The target is an ABC-type transport auxiliary lipoprotein component domain-containing protein from Campylobacterota, or possibly one domain of it. Its site spans strands and loops, mixing aromatic side chains with polar ones. The binder is an antibody Fv, numbered sequentially along each chain rather than by an antibody scheme.

Target sequence: MYRYILIIASLFLFSACSINKPAVAEFRINTNLILSDENAQMCLDKSIKVAQAFSSNSIMSIKMNYAQGPNKQFVYSQSQWADAPNRAITSEVERLLKESKFFKSVQTSKSRSNNDLILEINIEDFMQYFNEDSTESYALAAVSMSLLDASSNSVIASNSFKSRVQVKQLSAEGGVEALNSALEDILSQTYQWFIGVCK

Starting design: VH: QVQLVQSGAEVKKPGASVKVSCKAFGYTFTKDYIHWVRQAPGQGLEWVGWIDPDDGDTNYAQKFQGRVTMTRDTSISTAYMELSRLRSDDTAVYYCARYGYSSDGSYIWGQGTMVTVSS VL: DIQMTQSPSSVSASVGDRVTIACRASESVPFEFNWYQQRPGKAPQLLIYAIDKLQSGVPSRFSGSGSGTDFTLTINSLQPEDFATYYCQQHFRGTYTFGGGTKLEIK

At the start, heavy-chain CDR-H3 and light-chain CDR-L3 converge on target S77 and Q78. CDR-L3 also lies against target Y66, F74 and F130, while light-chain CDR-L1 reaches target Y76, L170 and S171. Heavy-chain D52 pairs with target K63, and light-chain Y49 and S56 meet target A23 and K21, respectively. Each round edits the current lead, which is initially the starting design. All structures and effects described here come from computation, not from experiment.

Round 1 assesses heavy-chain Y99->L, and the predicted verdict is detrimental. This CDR-H3 tyrosine has no steady contact with the target, and the leucine variant cannot be placed reliably, so the contacts do not explain the loss. The starting design remains the current lead.

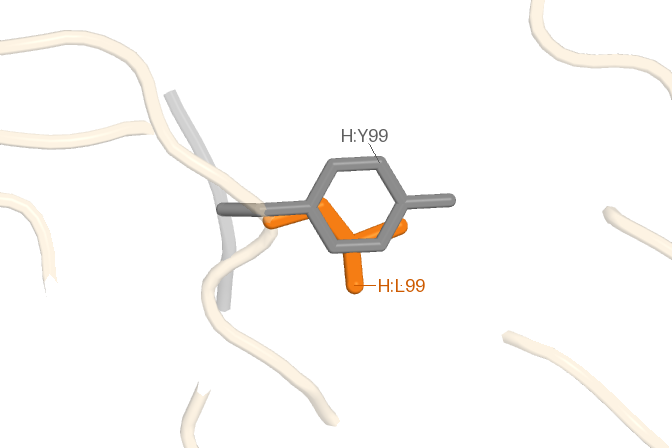
Heavy-chain Y99->L is shown with the old side chain in gray and the new in orange; target residues, blue in close-ups, are too distant to appear here. Throughout, dashed lines are the polar contacts of just the one model drawn; the text counts only contacts that most of the models share.

In round 2, the binding prediction for light-chain R93->G worsens. In CDR-L3, the arginine hydrogen-bonds to target Q68, rests against F74 and makes a backbone hydrogen bond with Y66. The variant has no dependable pose, but glycine presumably gives up the side-chain contacts and may loosen the loop. The edit is dropped.

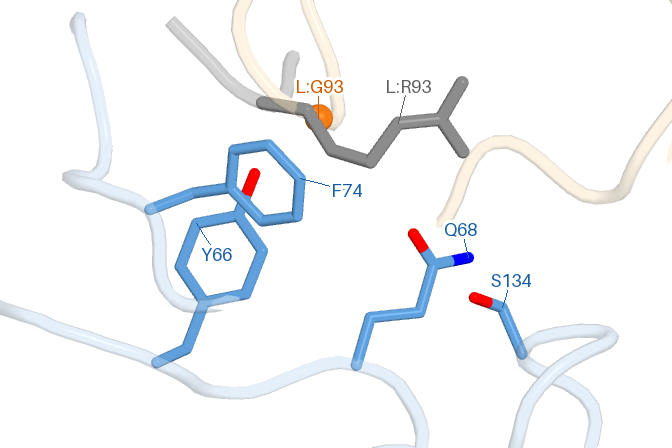
Light-chain R93->G is shown with target Y66, Q68, F74 and S134.

With light-chain H91->D in round 3, predicted binding stays about the same. The CDR-L3 histidine hydrogen-bonds to target S77 and Q78 and lies against Q78, whereas aspartate keeps only the bond to S77. Light-chain E32 gains packing with both residues and a hydrogen bond to the Q78 backbone, while heavy-chain Y101 loses its backbone hydrogen bond with target Q80. Gains and losses plausibly cancel, and the current lead stands.

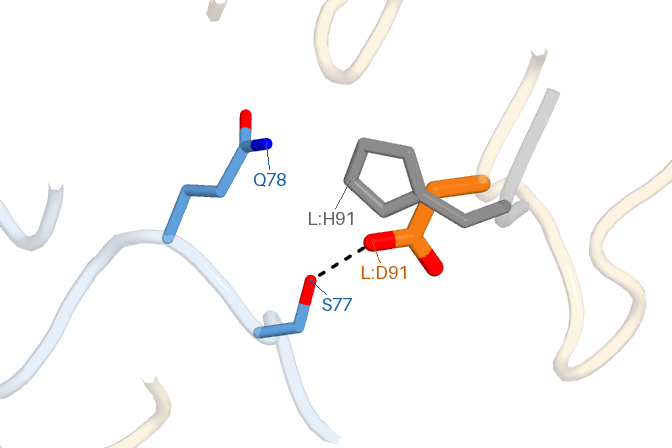
Light-chain H91->D is shown beside target S77 and Q78.

Round 4 tests light-chain G94->Y, which is computed to be detrimental. This CDR-L3 glycine only grazes target Y66 and F74. An added ring could in principle stack with those aromatics, but no reliable complex emerges. The loop may lack room for a side chain here, and glycine stays.

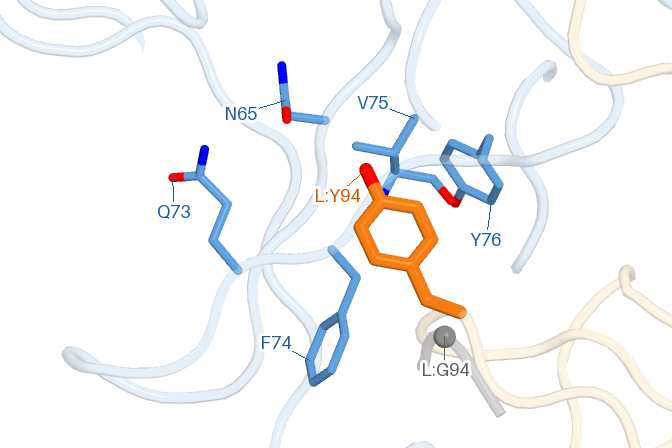
Light-chain G94->Y is laid onto the earlier design's pose, near target N65, Q73, F74, V75 and Y76.

For heavy-chain G100->T in round 5, the modelled binding is far worse. The glycine sits in CDR-H3, lightly touching target V24, S77 and Q78. The variant's placement is uncertain, but a beta-branched side chain could crowd this close approach or disfavor a backbone shape that glycine allows. The edit is discarded.

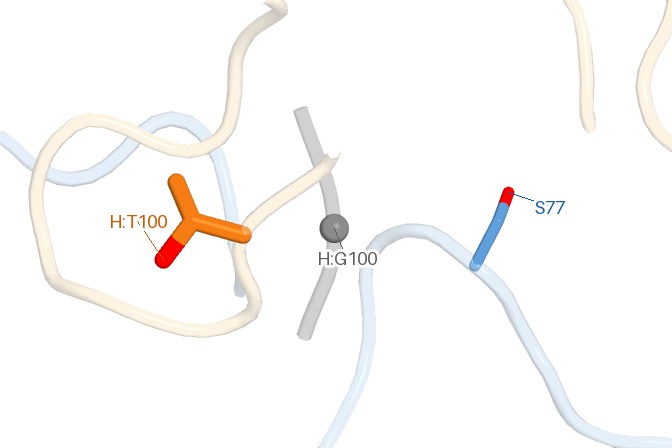
Heavy-chain G100->T is shown next to target S77.

When light-chain G94->I is made in round 6, predicted binding falls sharply. Where glycine brushes target Y66 and F74, isoleucine yields no trustworthy arrangement. Both an aromatic and a branched aliphatic replacement now fare poorly, suggesting that the position needs glycine's small size or backbone freedom more than extra hydrophobic surface. Glycine is again retained.

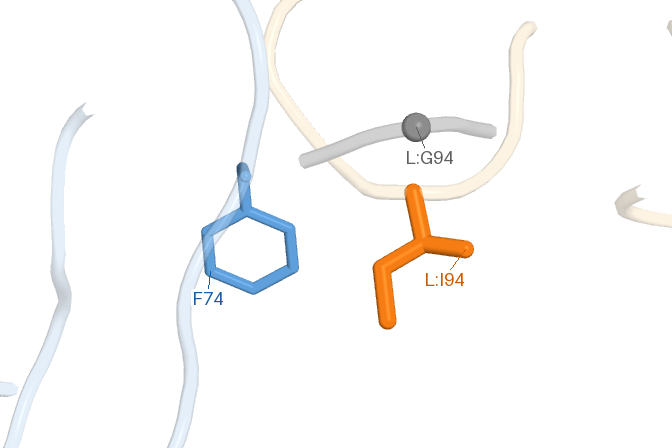
Light-chain G94->I is shown with target F74.

Round 7 evaluates light-chain Y96->I, and the predicted effect is detrimental. This CDR-L3 tyrosine makes only marginal contact with target S77, and the variant's pose is unresolved. So faint a contact explains little, although the ring may help support the neighboring loops. The current lead is unchanged.

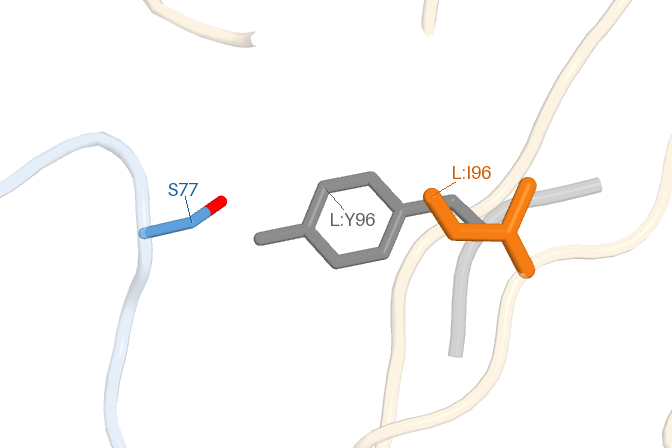
Light-chain Y96->I is shown near target S77.

In round 8, the binding prediction for heavy-chain Y101->F holds roughly steady. The CDR-H3 tyrosine packs against and hydrogen-bonds to target K63, with backbone hydrogen bonds to S77 and Q80. Phenylalanine instead packs against Q80. The hydroxyl therefore seems dispensable when an aromatic ring remains, but the edit offers no advantage and is not kept.

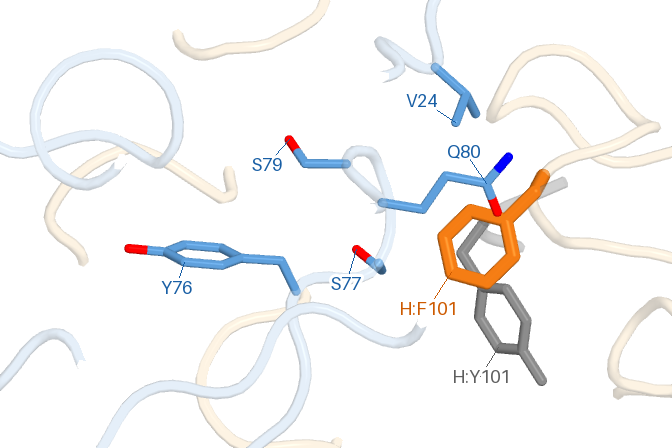
Heavy-chain Y101->F is shown with the old binder laid onto the new pose, among target V24, Y76, S77, S79 and Q80.

With light-chain F92->L in round 9, binding is expected to drop steeply. The CDR-L3 phenylalanine nestles against target Y66, F130 and S134, while the leucine variant finds no convincing pose. Leucine is also hydrophobic, so this aromatic patch probably calls for the size and flat face of a ring. Phenylalanine stays.

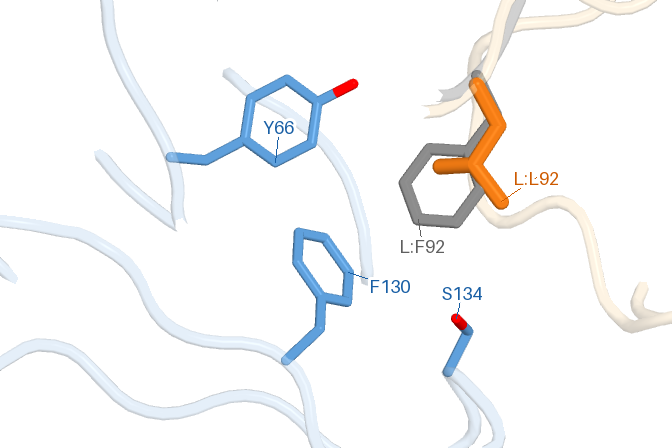
Light-chain F92->L is laid onto the earlier design's pose, with target Y66, F130 and S134.

Round 10 examines light-chain S56->W, and the computed verdict is detrimental. The CDR-L2 serine rests against target K21. Tryptophan can lie along a lysine side chain, but here it gives no dependable model, perhaps because it is too bulky for this edge of the site. The edit is set aside.

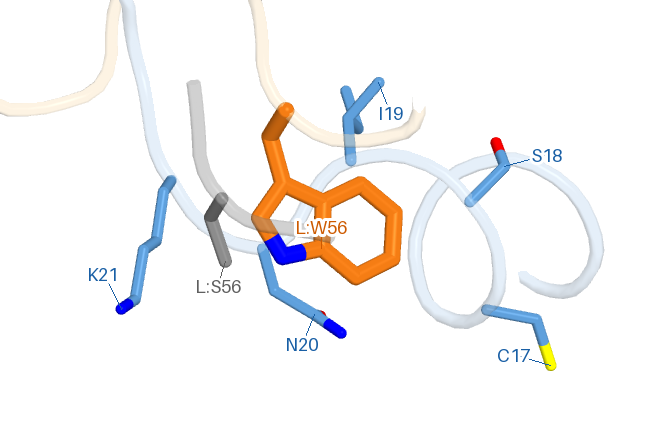
Light-chain S56->W is shown with target C17, S18, I19, N20 and K21.

For light-chain E32->S in round 11, the binding prediction worsens greatly. The CDR-L1 glutamate lies against target Y76, and the serine variant cannot be positioned with confidence. Since the glutamate forms no salt bridge with the target, its reach may matter more than its charge, though this edit removes both. Glutamate is kept.

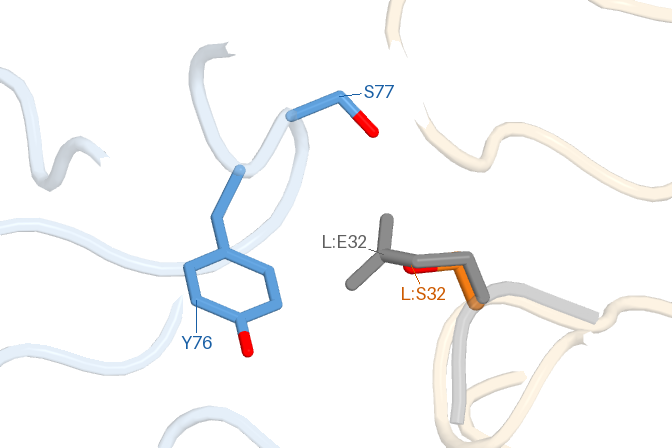
Light-chain E32->S is laid onto the earlier design's pose, beside target Y76 and S77.

When heavy-chain Y99->L + S103->A is made in round 12, predicted binding goes down. Within CDR-H3, Y99 has no persistent target contact and S103 only skims target E26 and Q80. The variant lacks a reliable pose. Because Y99->L is already unfavorable alone, the effect of removing the serine hydroxyl remains unclear. Neither edit is carried forward from this round.

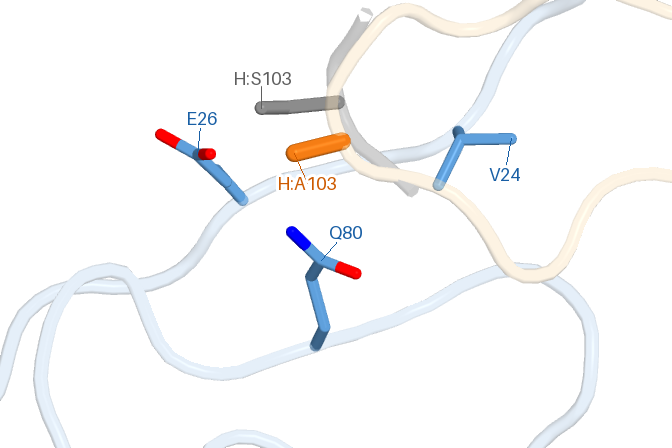
Heavy-chain S103->A is shown with target V24, E26 and Q80.

Round 13 assesses heavy-chain D52->K, which is predicted to be strongly detrimental. The CDR-H2 aspartate forms a salt bridge with target K63. Although the variant's geometry is uncertain, reversing the charge would replace an attractive pair with neighboring positive groups, a likely reason for the loss. Aspartate remains.

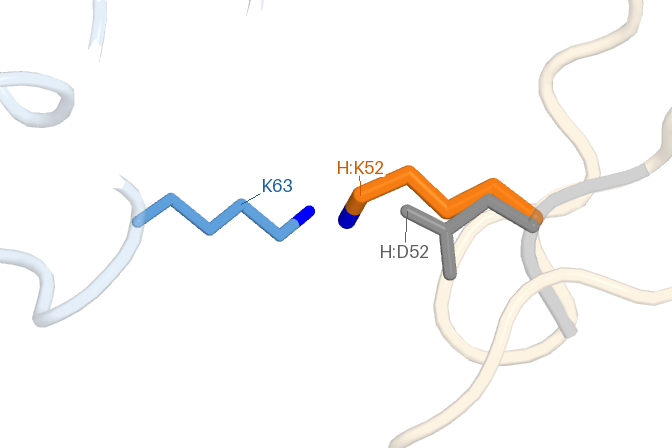
Heavy-chain D52->K is laid onto the earlier design's pose, next to target K63.

In round 14, modelled binding for light-chain E32->T + S56->Y is much worse. The original residues lean on target Y76 and K21, respectively, and no credible pose is found for the variant. The pair echoes the earlier shortening at position 32 and enlargement at position 56, each unfavorable alone, so either or both may be responsible. Both edits are dropped.

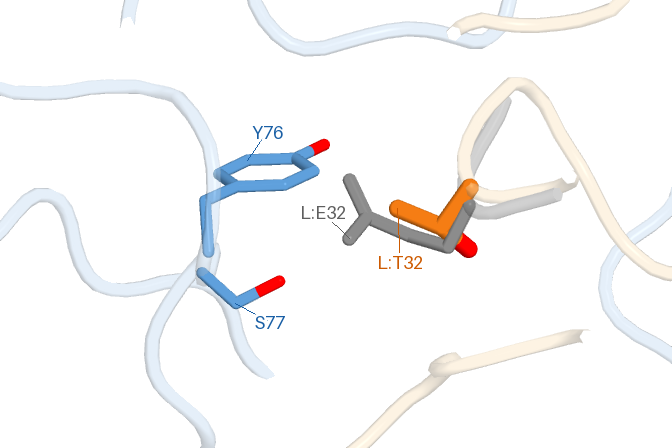
Light-chain E32->T is laid onto the earlier design's pose, with target Y76 and S77.

With heavy-chain Y99->L + light-chain R93->L in round 15, predicted binding goes up. Heavy-chain L99 lightly touches target S77, where tyrosine had no steady contact. Light-chain L93 keeps the backbone hydrogen bond with target Y66 and the contact with F74, and packs against Q68 instead of hydrogen-bonding to it. Heavy-chain Y101 gains packing with target I62 and exchanges its backbone hydrogen bond with Q80 for a side-chain one.

Unlike glycine, leucine at light-chain position 93 plausibly preserves the nonpolar surface that the arginine stem supplies. However, that edit is not tested alone, and heavy-chain Y99->L is unfavorable by itself, so the gain can be assigned only to the pair. This double variant becomes the current lead.

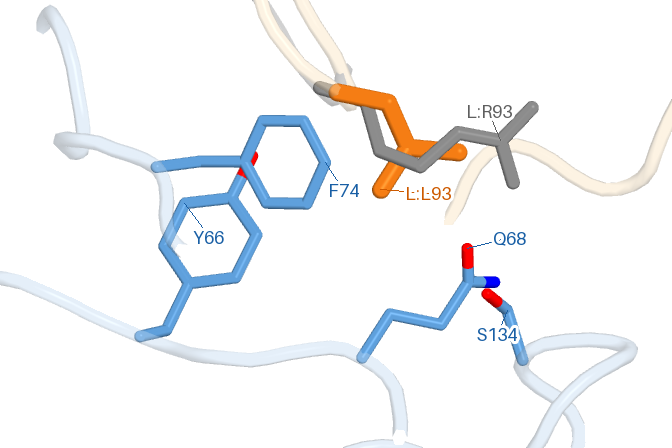
Light-chain R93->L is shown with target Y66, Q68, F74 and S134.

Round 16 tests light-chain I51->A, and the predicted verdict is strongly beneficial. Neither residue at this CDR-L2 position makes steady contact with the target, and the changes appear instead in heavy-chain CDR-H3. There, G105 gains a backbone-to-backbone hydrogen bond with target A23, and S103 a backbone hydrogen bond with target Q80. Heavy-chain Y101 settles against target V75, giving up packing with V24 and I62 and its backbone bond to S77.

The effect thus appears indirect: a smaller side chain may give CDR-H3 room to sit more favorably. The edit joins the current lead.

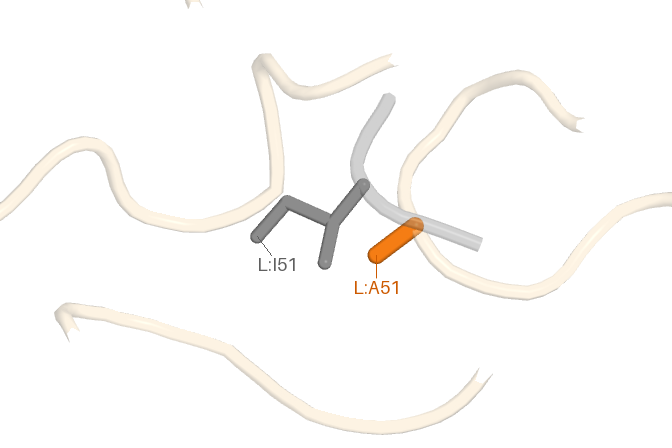
Light-chain I51->A is shown with no target residue close enough to be drawn.

For light-chain H91->Y in round 17, the binding prediction is far worse. Tyrosine still lies against target S77 and Q78 but lacks the histidine's hydrogen bond to Q78. Light-chain N34 also loses its bond to Q78, and heavy-chain Y101 and S103 lose theirs to target Q80. Y101 regains its backbone bond with target S77, and light-chain P30 its packing with target F130.

Aspartate was tolerated in the starting design without a bond to Q78, so the likelier cause is the larger ring disturbing the surrounding polar network. Histidine is retained.

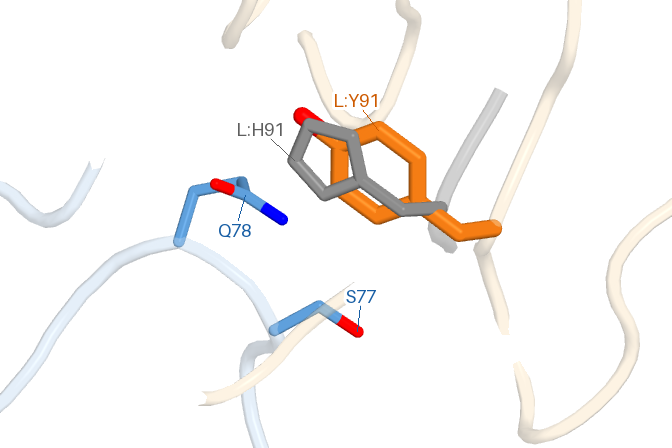
Light-chain H91->Y is shown beside target S77 and Q78.

The best design overall is that of round 16, carrying heavy-chain Y99->L + light-chain I51->A + light-chain R93->L. It is predicted to bind far better than the starting design, and its interface is modelled with confidence.

Final design: VH: QVQLVQSGAEVKKPGASVKVSCKAFGYTFTKDYIHWVRQAPGQGLEWVGWIDPDDGDTNYAQKFQGRVTMTRDTSISTAYMELSRLRSDDTAVYYCARLGYSSDGSYIWGQGTMVTVSS VL: DIQMTQSPSSVSASVGDRVTIACRASESVPFEFNWYQQRPGKAPQLLIYAADKLQSGVPSRFSGSGSGTDFTLTINSLQPEDFATYYCQQHFLGTYTFGGGTKLEIK

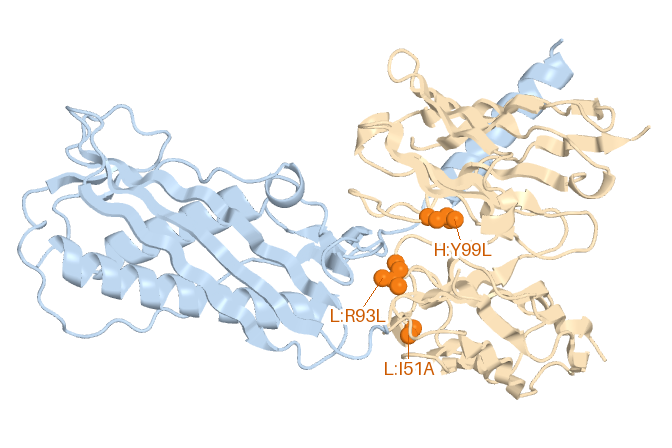
The whole final complex is shown with the target in pale blue, the binder in pale orange and the side chains that differ from the start as orange spheres.

Taken together, the predictions favor a binder that meets the polar stretch of target S77, Q78 and Q80 with hydrogen bonds. Light-chain N34 and H91 and heavy-chain Y107 bond to Q78, while heavy-chain L99, S103 and G105 make backbone bonds with target S77, Q80 and A23, respectively. Light-chain position 91 suits a modestly sized polar residue, and heavy-chain position 101 accepts tyrosine or phenylalanine, at least in the starting design. Around this center, the models favor an acidic heavy-chain residue 52 opposite target K63, an aromatic light-chain residue 92 against target Y66 and F130, and glutamate at light-chain position 32 along target Y76. Leucine at light-chain position 93 suits target Q68 and F74 when paired with heavy-chain L99, and alanine is preferred at light-chain position 51, away from direct contact.

The predictions argue against replacing heavy-chain G100 or light-chain G94 with bulkier residues, putting large rings at light-chain positions 56 or 91, and placing a positive charge opposite target K63. They also disfavor shortening light-chain E32, stripping the side chain from light-chain position 93, or trading the rings of light-chain F92 and Y96 for aliphatic groups.